# Designing a minibinder for bacterial L-2-amino-thiazoline-4-carboxylic acid hydrolase

Target sequence: MKEQIVIENIENVVNEVASTNRSQVEHRATWMALFFDEMKNAGIDPEPIMRKAVYRCGEIHGAKIRENCADPSDVREFEKTFLNKCGQDTFHMDNIEAKQDCLHISFNYCALLSAWKKLGMDDATCALLCDIAMDGDRGIAKAMGLTLDLSDTLAKGCKTCELNFHK

Starting binder: HKAEKAAKRARREKLAKKVRKLIKNASPDAKDNLEQLIEQAVAGEGFMPGDPNGLPPDLIMQTLNKVLTKYKVEHPDEIIALFEQMNQ

The two are predicted to dock like this:
């Protein structure tokens, strides 16, 4: 019998700032999913277009992050600029380990996934949209001169998303 | 231009210190939310629209009002005025 993956994307960090930010993340995630669906309905393959757009967005954000780093070659500076309490609470980030040449982050909650499940997207679509969304983080990595490796994701039924930025 | 950005941030940090004094006796949950809002306001124009790590100024002010009301934080009008100055 084929096992049905149960995605437990439970919001464990609750405060007014994180809740407000999650609503904003859910809003843009909803647009992302609806653009995906409408492109498919129009006979257009959404994936290459969306990956380019999301990656470009990441490069723009990464350029801002880089501008605000005192030393952009030190990944500990990237960690301080890229992550703040709001973002950490929004995605319930932990296991944050920063060195001069790498940064590891565990994400325990994904507000984008929450929005897609509310729209009734199936598991395969959620996994694809999640990976497309990670092109934003890949674009940030590019702007910082880093590579991003993703070992686990919540959209694929893992307990966490595991992000590894490295030189 | 570089000196102008540094002066604006220094002004925001001074305003943030005043807010921190006013909230010294607030509950731990109130202080946690208010400190996050201070971080957002001091950063100023550092966040792009849609940045998952930041709130735009209008949402900072809306969330501030919710927090001040929910936790019955003392000196709410003074704190709001200081945040408005940080947004200038």
């Amino acid at each position: 019998m084929k096992e049905q993956i149960v995605i437990e994307n439970i919001e464990n960090v609750v405060n007014e700032v994180a809740s407000t930010n999650r609503s904003q993340v859910e809003h843009r995630a909803t647009w992302m999913a609806l653009f995906f669906d409408e492109m498919k309905n129009a006979g257009i393959d959404p994936e290459p277009i969306m990956r380019k757009a999301v990656y470009r967005c990441g490069e723009i954000h990464g350029a801002k992050i880089r501008e605000n780093c005192a030393d952009p070659s030190d990944v500990r500076e990237f960690e301080k600029t890229f992550l703040n309490k709001c973002g950490q609470d929004t995605f319930h980030m932990d296991n944050i380990e920063a060195k001069q040449d790498c940064l590891h982050i565990s994400f325990n909650y994904c507000a984008l996934l929450s929005a897609w499940k509310k729209l009734g997207m199936d598991d395969a679509t959620c996994a694809l949209l999640c990976d497309i969304a990670m092109d934003g983080d890949r674009g940030i990595a590019k702007a910082m001169g880093l590579t991003l490796d993703l070992s686990d994701t919540l959209a694929k039924g893992c307990k966490t998303c595991e992000l590894n930025f490295h030189k | 231009h570089k000196a102008e950005k540094a002066a604006k941030r220094a002004r925001r940090e001074k305003l943030a210190k005043k807010v921190r004094k006013l909230i010294k006796n607030a509950s731990p949950d109130a202080k946690d939310n208010l400190e996050q809002l201070i971080e957002q306001a001091v950063a100023g124009e550092g966040f792009m629209p849609g940045d998952p790590n930041g709130l735009p100024p209008d949402l900072i002010m809306q969330t501030l009002n919710k927090v001040l009301t929910k936790y019955k934080v003392e000196h709410p009008d003074e704190i709001i005025a200081l945040f408005e100055q940080m947004n200038q």

The structures and binding effects described here, however plausible, are computed predictions rather than measurements.

## Candidate 1: M48W

Problem: The binder's loop residue Met48 rests against target Ile60, His61 and Lys64. What does tryptophan do here?

Solution: Predicted affinity is essentially unchanged, so methionine stays. Tryptophan reaches the same residues, and its extra bulk apparently adds little.

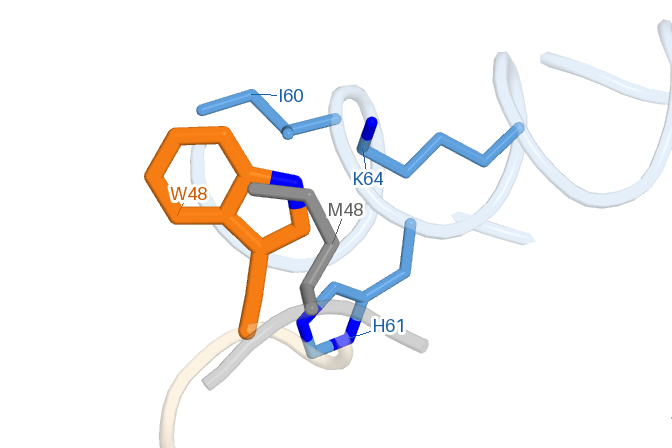
M48W beside target Ile60, His61 and Lys64, with the old side chain gray, the new one orange and target residues blue. These views use one predicted model apiece and draw its polar contacts as dashes; the description keeps to bonds found in a majority of the models.

## Candidate 2: K70Y

Problem: Lys70, in binder helix 3, forms a salt bridge with target Glu16. How does tyrosine compare?

Solution: It underperforms in silico and is dropped. The complex cannot be modelled reliably, possibly because the charge pairing is gone.

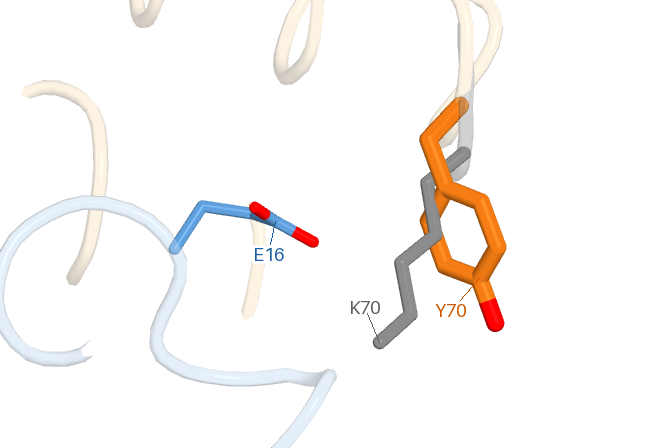
K70Y near target Glu16.

## Candidate 3: V67H

Problem: Val67, on the same binder helix, also touches target Glu16. What happens with histidine?

Solution: Predicted affinity decreases sharply, and valine stays. No dependable structure emerges; the larger, more polar ring may fit poorly.

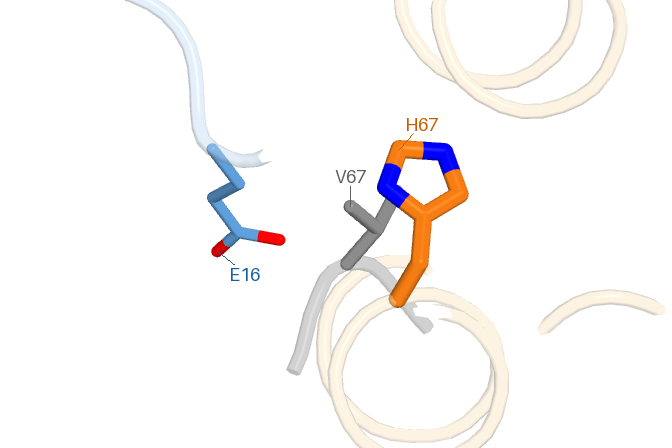
V67H near target Glu16.

## Candidate 4: P49I

Problem: Binder loop residue Pro49 only grazes target His61. Does isoleucine change anything?

Solution: The candidate roughly ties with the incumbent, which stays. Ile49 makes no lasting contact, suggesting a peripheral position.

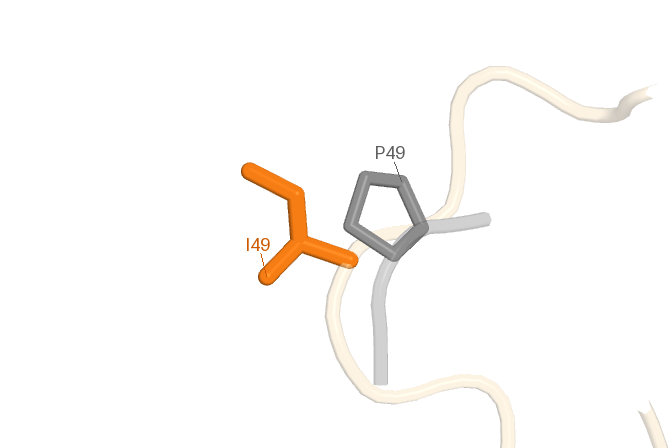
P49I in the binder.

## Candidate 5: P52I

Problem: Binder loop residue Pro52 touches target Phe91, and its backbone hydrogen-bonds to target Asn21. How does isoleucine fare?

Solution: It outperforms the incumbent in silico and is kept. Ile52 merely brushes target Arg28 and Ile140, but binder Asp51 gains a hydrogen bond to target His61, while binder Gly50 loses one to Arg28. Removing proline may let the loop settle differently.

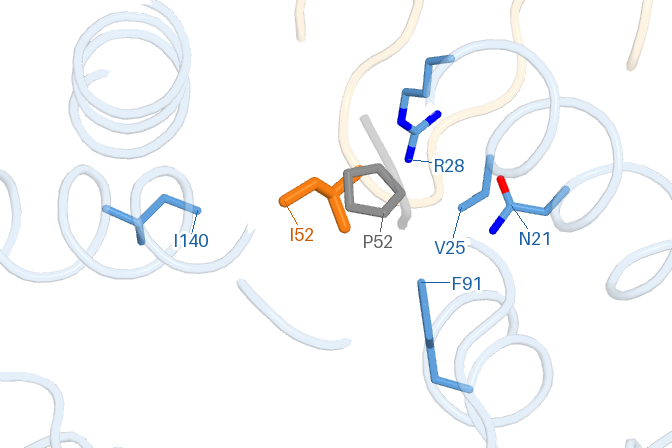
P52I with target Asn21, Arg28, Phe91 and Ile140.

## Candidate 6: K70G

Problem: What follows when binder Lys70, still paired with target Glu16, becomes glycine?

Solution: The substitution is expected to reduce affinity greatly and is rejected. The binder's placement becomes uncertain. Like tyrosine, glycine removes the positive charge, and it may also destabilize the helix.

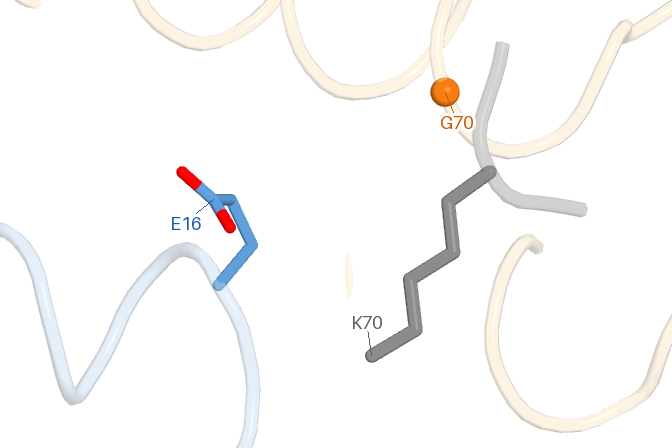
K70G near target Glu16.

## Candidate 7: N53G

Problem: Binder loop residue Asn53 hydrogen-bonds to target Asn21 and Asn84 and touches Gly87. What does glycine do?

Solution: Predicted affinity increases, giving a new incumbent. Gly53 makes only glancing contacts, but binder Gln40 gains a hydrogen bond to target Asn84, and binder Phe47 meets target Thr81. A small, flexible residue may help other parts of the binder approach.

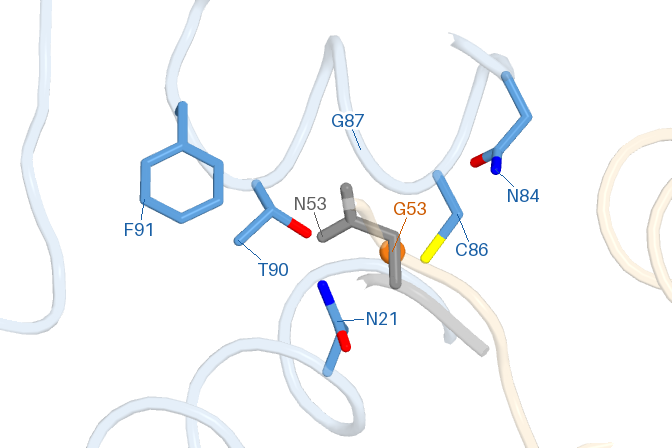
N53G with target Asn21, Asn84, Cys86 and Gly87.

## Candidate 8: K5D, G46Y, L55D and L59M

Problem: Lys5 in binder helix 1 pairs with target Glu67 and hydrogen-bonds to Asn68. In the binder's loop, Gly46 skims target Asn68 and Thr81, and Leu55 touches target Asn21. Leu59 in binder helix 3 meets target Thr20 and Gln24. What is the combined effect of these substitutions?

Solution: The candidate is far inferior by the score and is discarded. No trustworthy binding arrangement is found. Reversing the charge at 5 or putting charge at 55 could be responsible, but neither is tested alone.

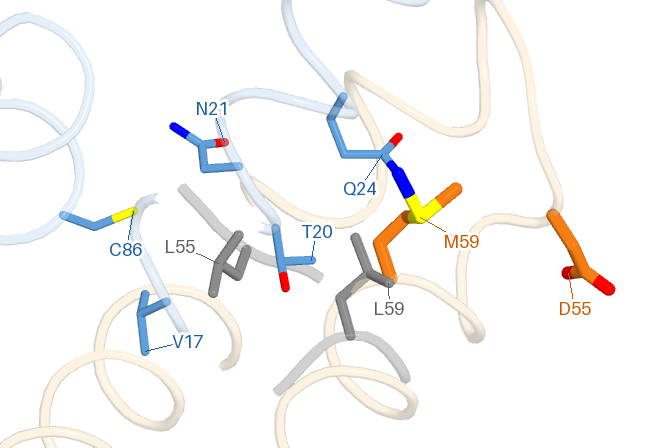
L59M and L55D with target Thr20, Asn21 and Gln24.

## Candidate 9: D32E and Q36M

Problem: In binder helix 2, Asp32 sits near the like-charged target Asp89. Binder Gln36 hydrogen-bonds to that aspartate and touches target Val17 and Lys85. How do glutamate and methionine compare?

Solution: The pair is expected to enhance affinity and is carried forward. Glu32 remains near Asp89, while Met36 trades the hydrogen bond for packing across target Asn15, Val17, Lys85, Cys86 and Asp89. That broader fit may help, though the substitutions are not separated.

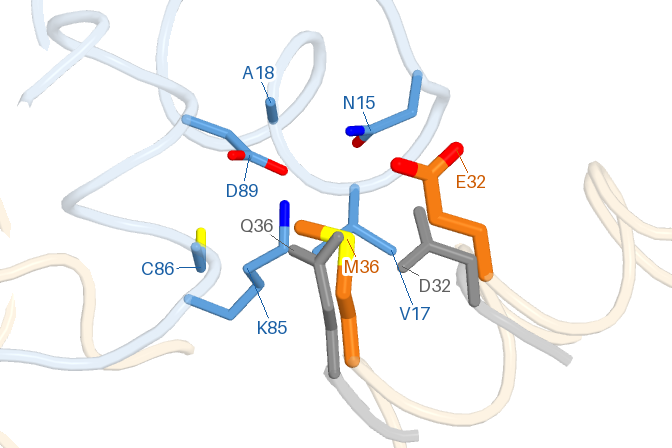
Q36M and D32E with target Asn15, Val17, Lys85, Cys86 and Asp89.

## Candidate 10: G46D and I52Y

Problem: In the incumbent's loop, the backbones of Gly46 and Ile52 now hydrogen-bond to target Asn68 and Asn84, respectively. Ile52 also touches target Ile65 and Phe82. What do aspartate and tyrosine bring?

Solution: Together they underperform badly in silico and are dropped. Tyr52 nestles among target Phe82, Phe91, Met93 and Phe107 and hydrogen-bonds to Asp137. However, Asp46 has no stable partner, and binder Gln40 and Thr63 lose hydrogen bonds. Losses elsewhere may outweigh a well-filled pocket.

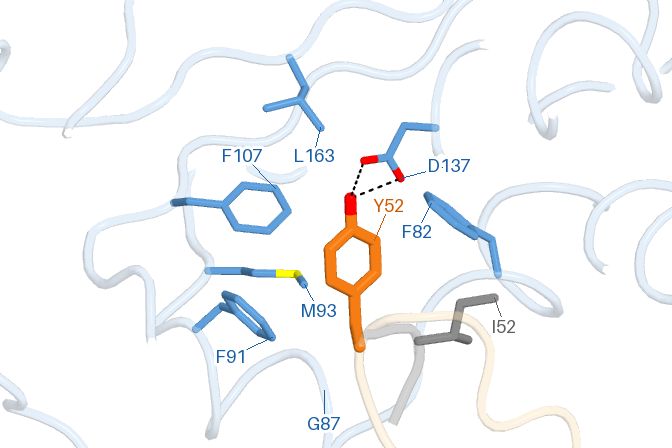
I52Y with target Phe82, Phe91, Met93, Phe107 and Asp137.

## Candidate 11: H1N, Q40L, D51Y and I52Y

Problem: The binder's terminal His1 has no persistent contact, and its helix 2 Gln40 hydrogen-bonds to target Asn84. In its loop, Asp51 pairs with target Arg28 and touches Phe91, while Ile52 meets target Ile65 and Phe82. How does this combination fare?

Solution: It is superior by the score and becomes the incumbent. Tyr51 lies against target His61, Phe82 and Ile140, and Tyr52 against target Phe82, Phe91, Met93 and Phe107. Both hydrogen-bond to target Asp137. Leu40 touches target Cys86, while Asn1 stays unengaged.

Tyrosines plausibly suit a hydrophobic pocket containing a carboxylate, though no single substitution can be credited. Since I52Y is tolerated here, suspicion in candidate 10 shifts toward G46D or the different surroundings.

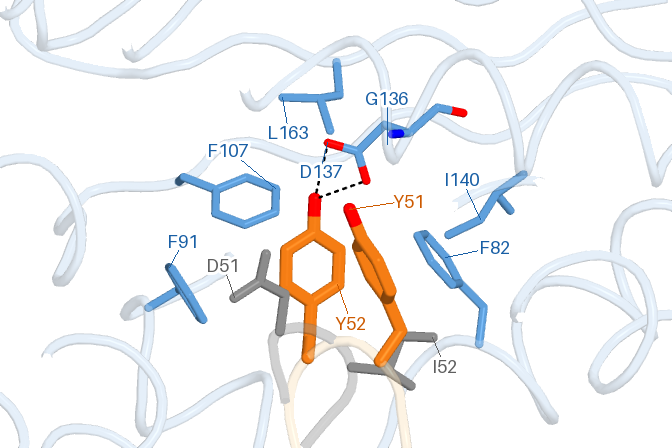
I52Y and D51Y with target Phe82, Phe91, Phe107, Asp137 and Ile140.

## Candidate 12: L37F and L55I

Problem: Leu37 in binder helix 2 contacts target Val17, and binder loop residue Leu55 contacts target Thr20 and Asn21. What happens with other hydrophobic shapes?

Solution: Predicted affinity decreases steeply, so both leucines stay. Their replacements keep those partners, and the contacts do not readily explain so large a drop. Added bulk or altered branching may disturb nearby packing.

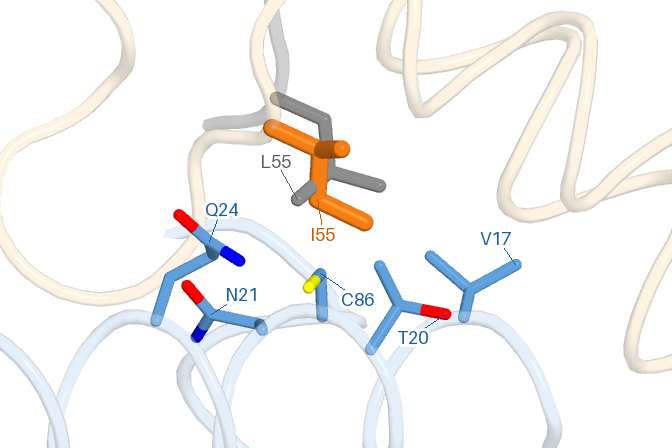
L55I with target Val17, Thr20 and Asn21.

## Candidate 13: M36Q and Y51N

Problem: Binder Met36 covers the target patch around Val17 and Cys86, while binder Tyr51 occupies the pocket by target Asp137. How do amide side chains compare?

Solution: They underperform in silico and are not adopted. Gln36 regains its hydrogen bond to target Asp89 but covers less surface, and Asn51 scarcely reaches the target. Lost packing at either site could explain the result.

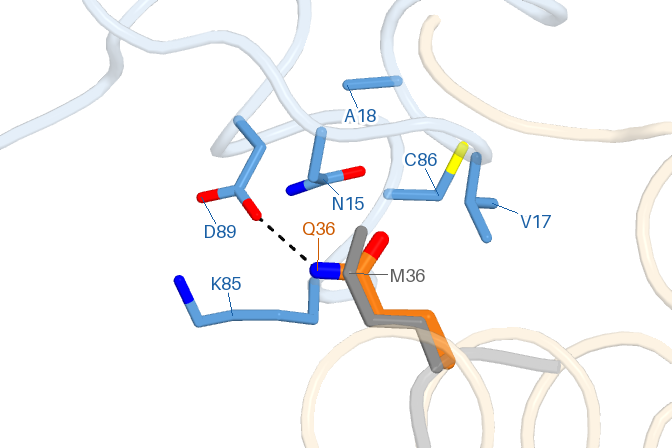
M36Q with target Val17, Lys85, Cys86 and Asp89.

## Candidate 14: E32D, N33R, M36L and E39M

Problem: Along binder helix 2, Glu32 now pairs with target Lys85, Asn33 hydrogen-bonds to the backbone of target Glu16 and Val17, Met36 spans the target's Val17 patch, and Glu39 hydrogen-bonds to the backbone of target Lys85. What does remodelling this face do?

Solution: It is expected to reduce affinity, so the incumbent stands. Arg33 gains a salt bridge to target Glu16, but the polar links just described disappear and Leu36 packs less widely. The new charge pair apparently cannot compensate.

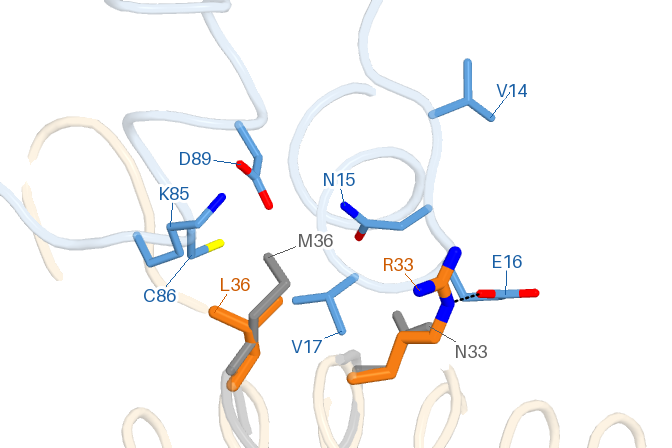
M36L and N33R with target Asn15, Glu16, Val17 and Lys85.

## Candidate 15: M48Y

Problem: Binder Met48 now leans on target Ile60 and His61. What does tyrosine do?

Solution: Predicted affinity holds about level, and methionine stays. Like tryptophan, tyrosine keeps the same partners. Binder Tyr51 loses its hydrogen bonds to target Asp137 while pocket packing broadens, suggesting those bonds are replaceable.

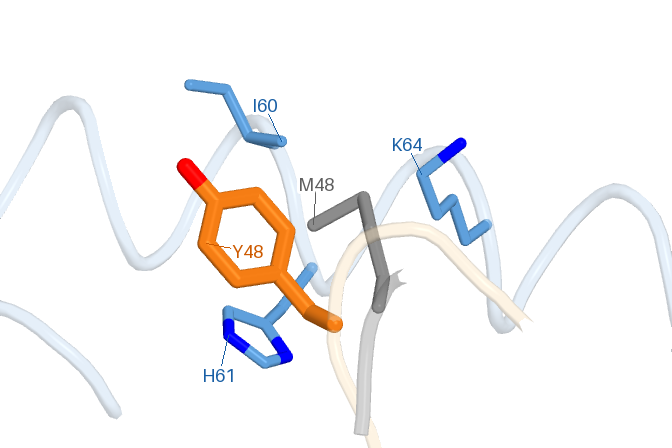
M48Y with target Ile60, His61 and Lys64.

## Candidate 16: L37A and Y51S

Problem: Binder Leu37 rests on target Val17, and binder Tyr51 on target His61, Phe82, Asp137 and Ile140. What if both shrink?

Solution: By the score, the candidate is far inferior and is rejected. Ala37 and Ser51 hardly contact the target, and binder Asn33 loses its hold on Val17. Unfilled space probably contributes, although each substitution's share is unknown.

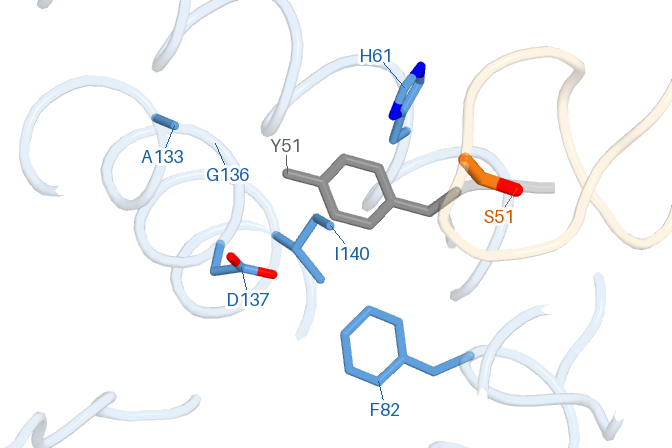
Y51S with target His61, Phe82, Asp137 and Ile140.

## The resulting design and its lessons

Candidate 11 is the overall best and greatly outperforms the start in silico. It carries H1N, D32E, Q36M, Q40L, D51Y, P52Y and N53G.

Final binder: NKAEKAAKRARREKLAKKVRKLIKNASPDAKENLEMLIELAVAGEGFMPGYYGGLPPDLIMQTLNKVLTKYKVEHPDEIIALFEQMNQ

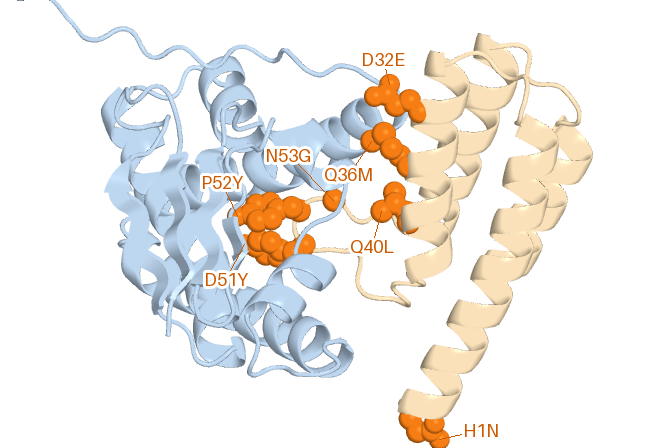
The final complex, with the target pale blue, the binder pale orange and side chains that differ from the start as orange spheres.

The predictions favor a binder loop with tyrosines at 51 and 52, filling the hydrophobic pocket around target Phe82 and Asp137, followed by glycine at 53 and leucine at 55. On binder helix 2, they favor Met36, Leu37 and Leu40 for packing around target Val17 and Cys86, with Glu32, Asn33 and Glu39 supplying polar links. Most of these preferences come from grouped substitutions. Single substitutions support Gly53 and, on helix 3, compact Val67 and positively charged Lys70 facing target Glu16.

Larger side chains at binder positions 48 and 49 bring no clear predicted gain. The predictions argue against removing the charge at 70 or placing histidine at 67 and, less certainly, against shrinking Tyr51, reshaping Leu37 and Leu55, or replacing Gly46.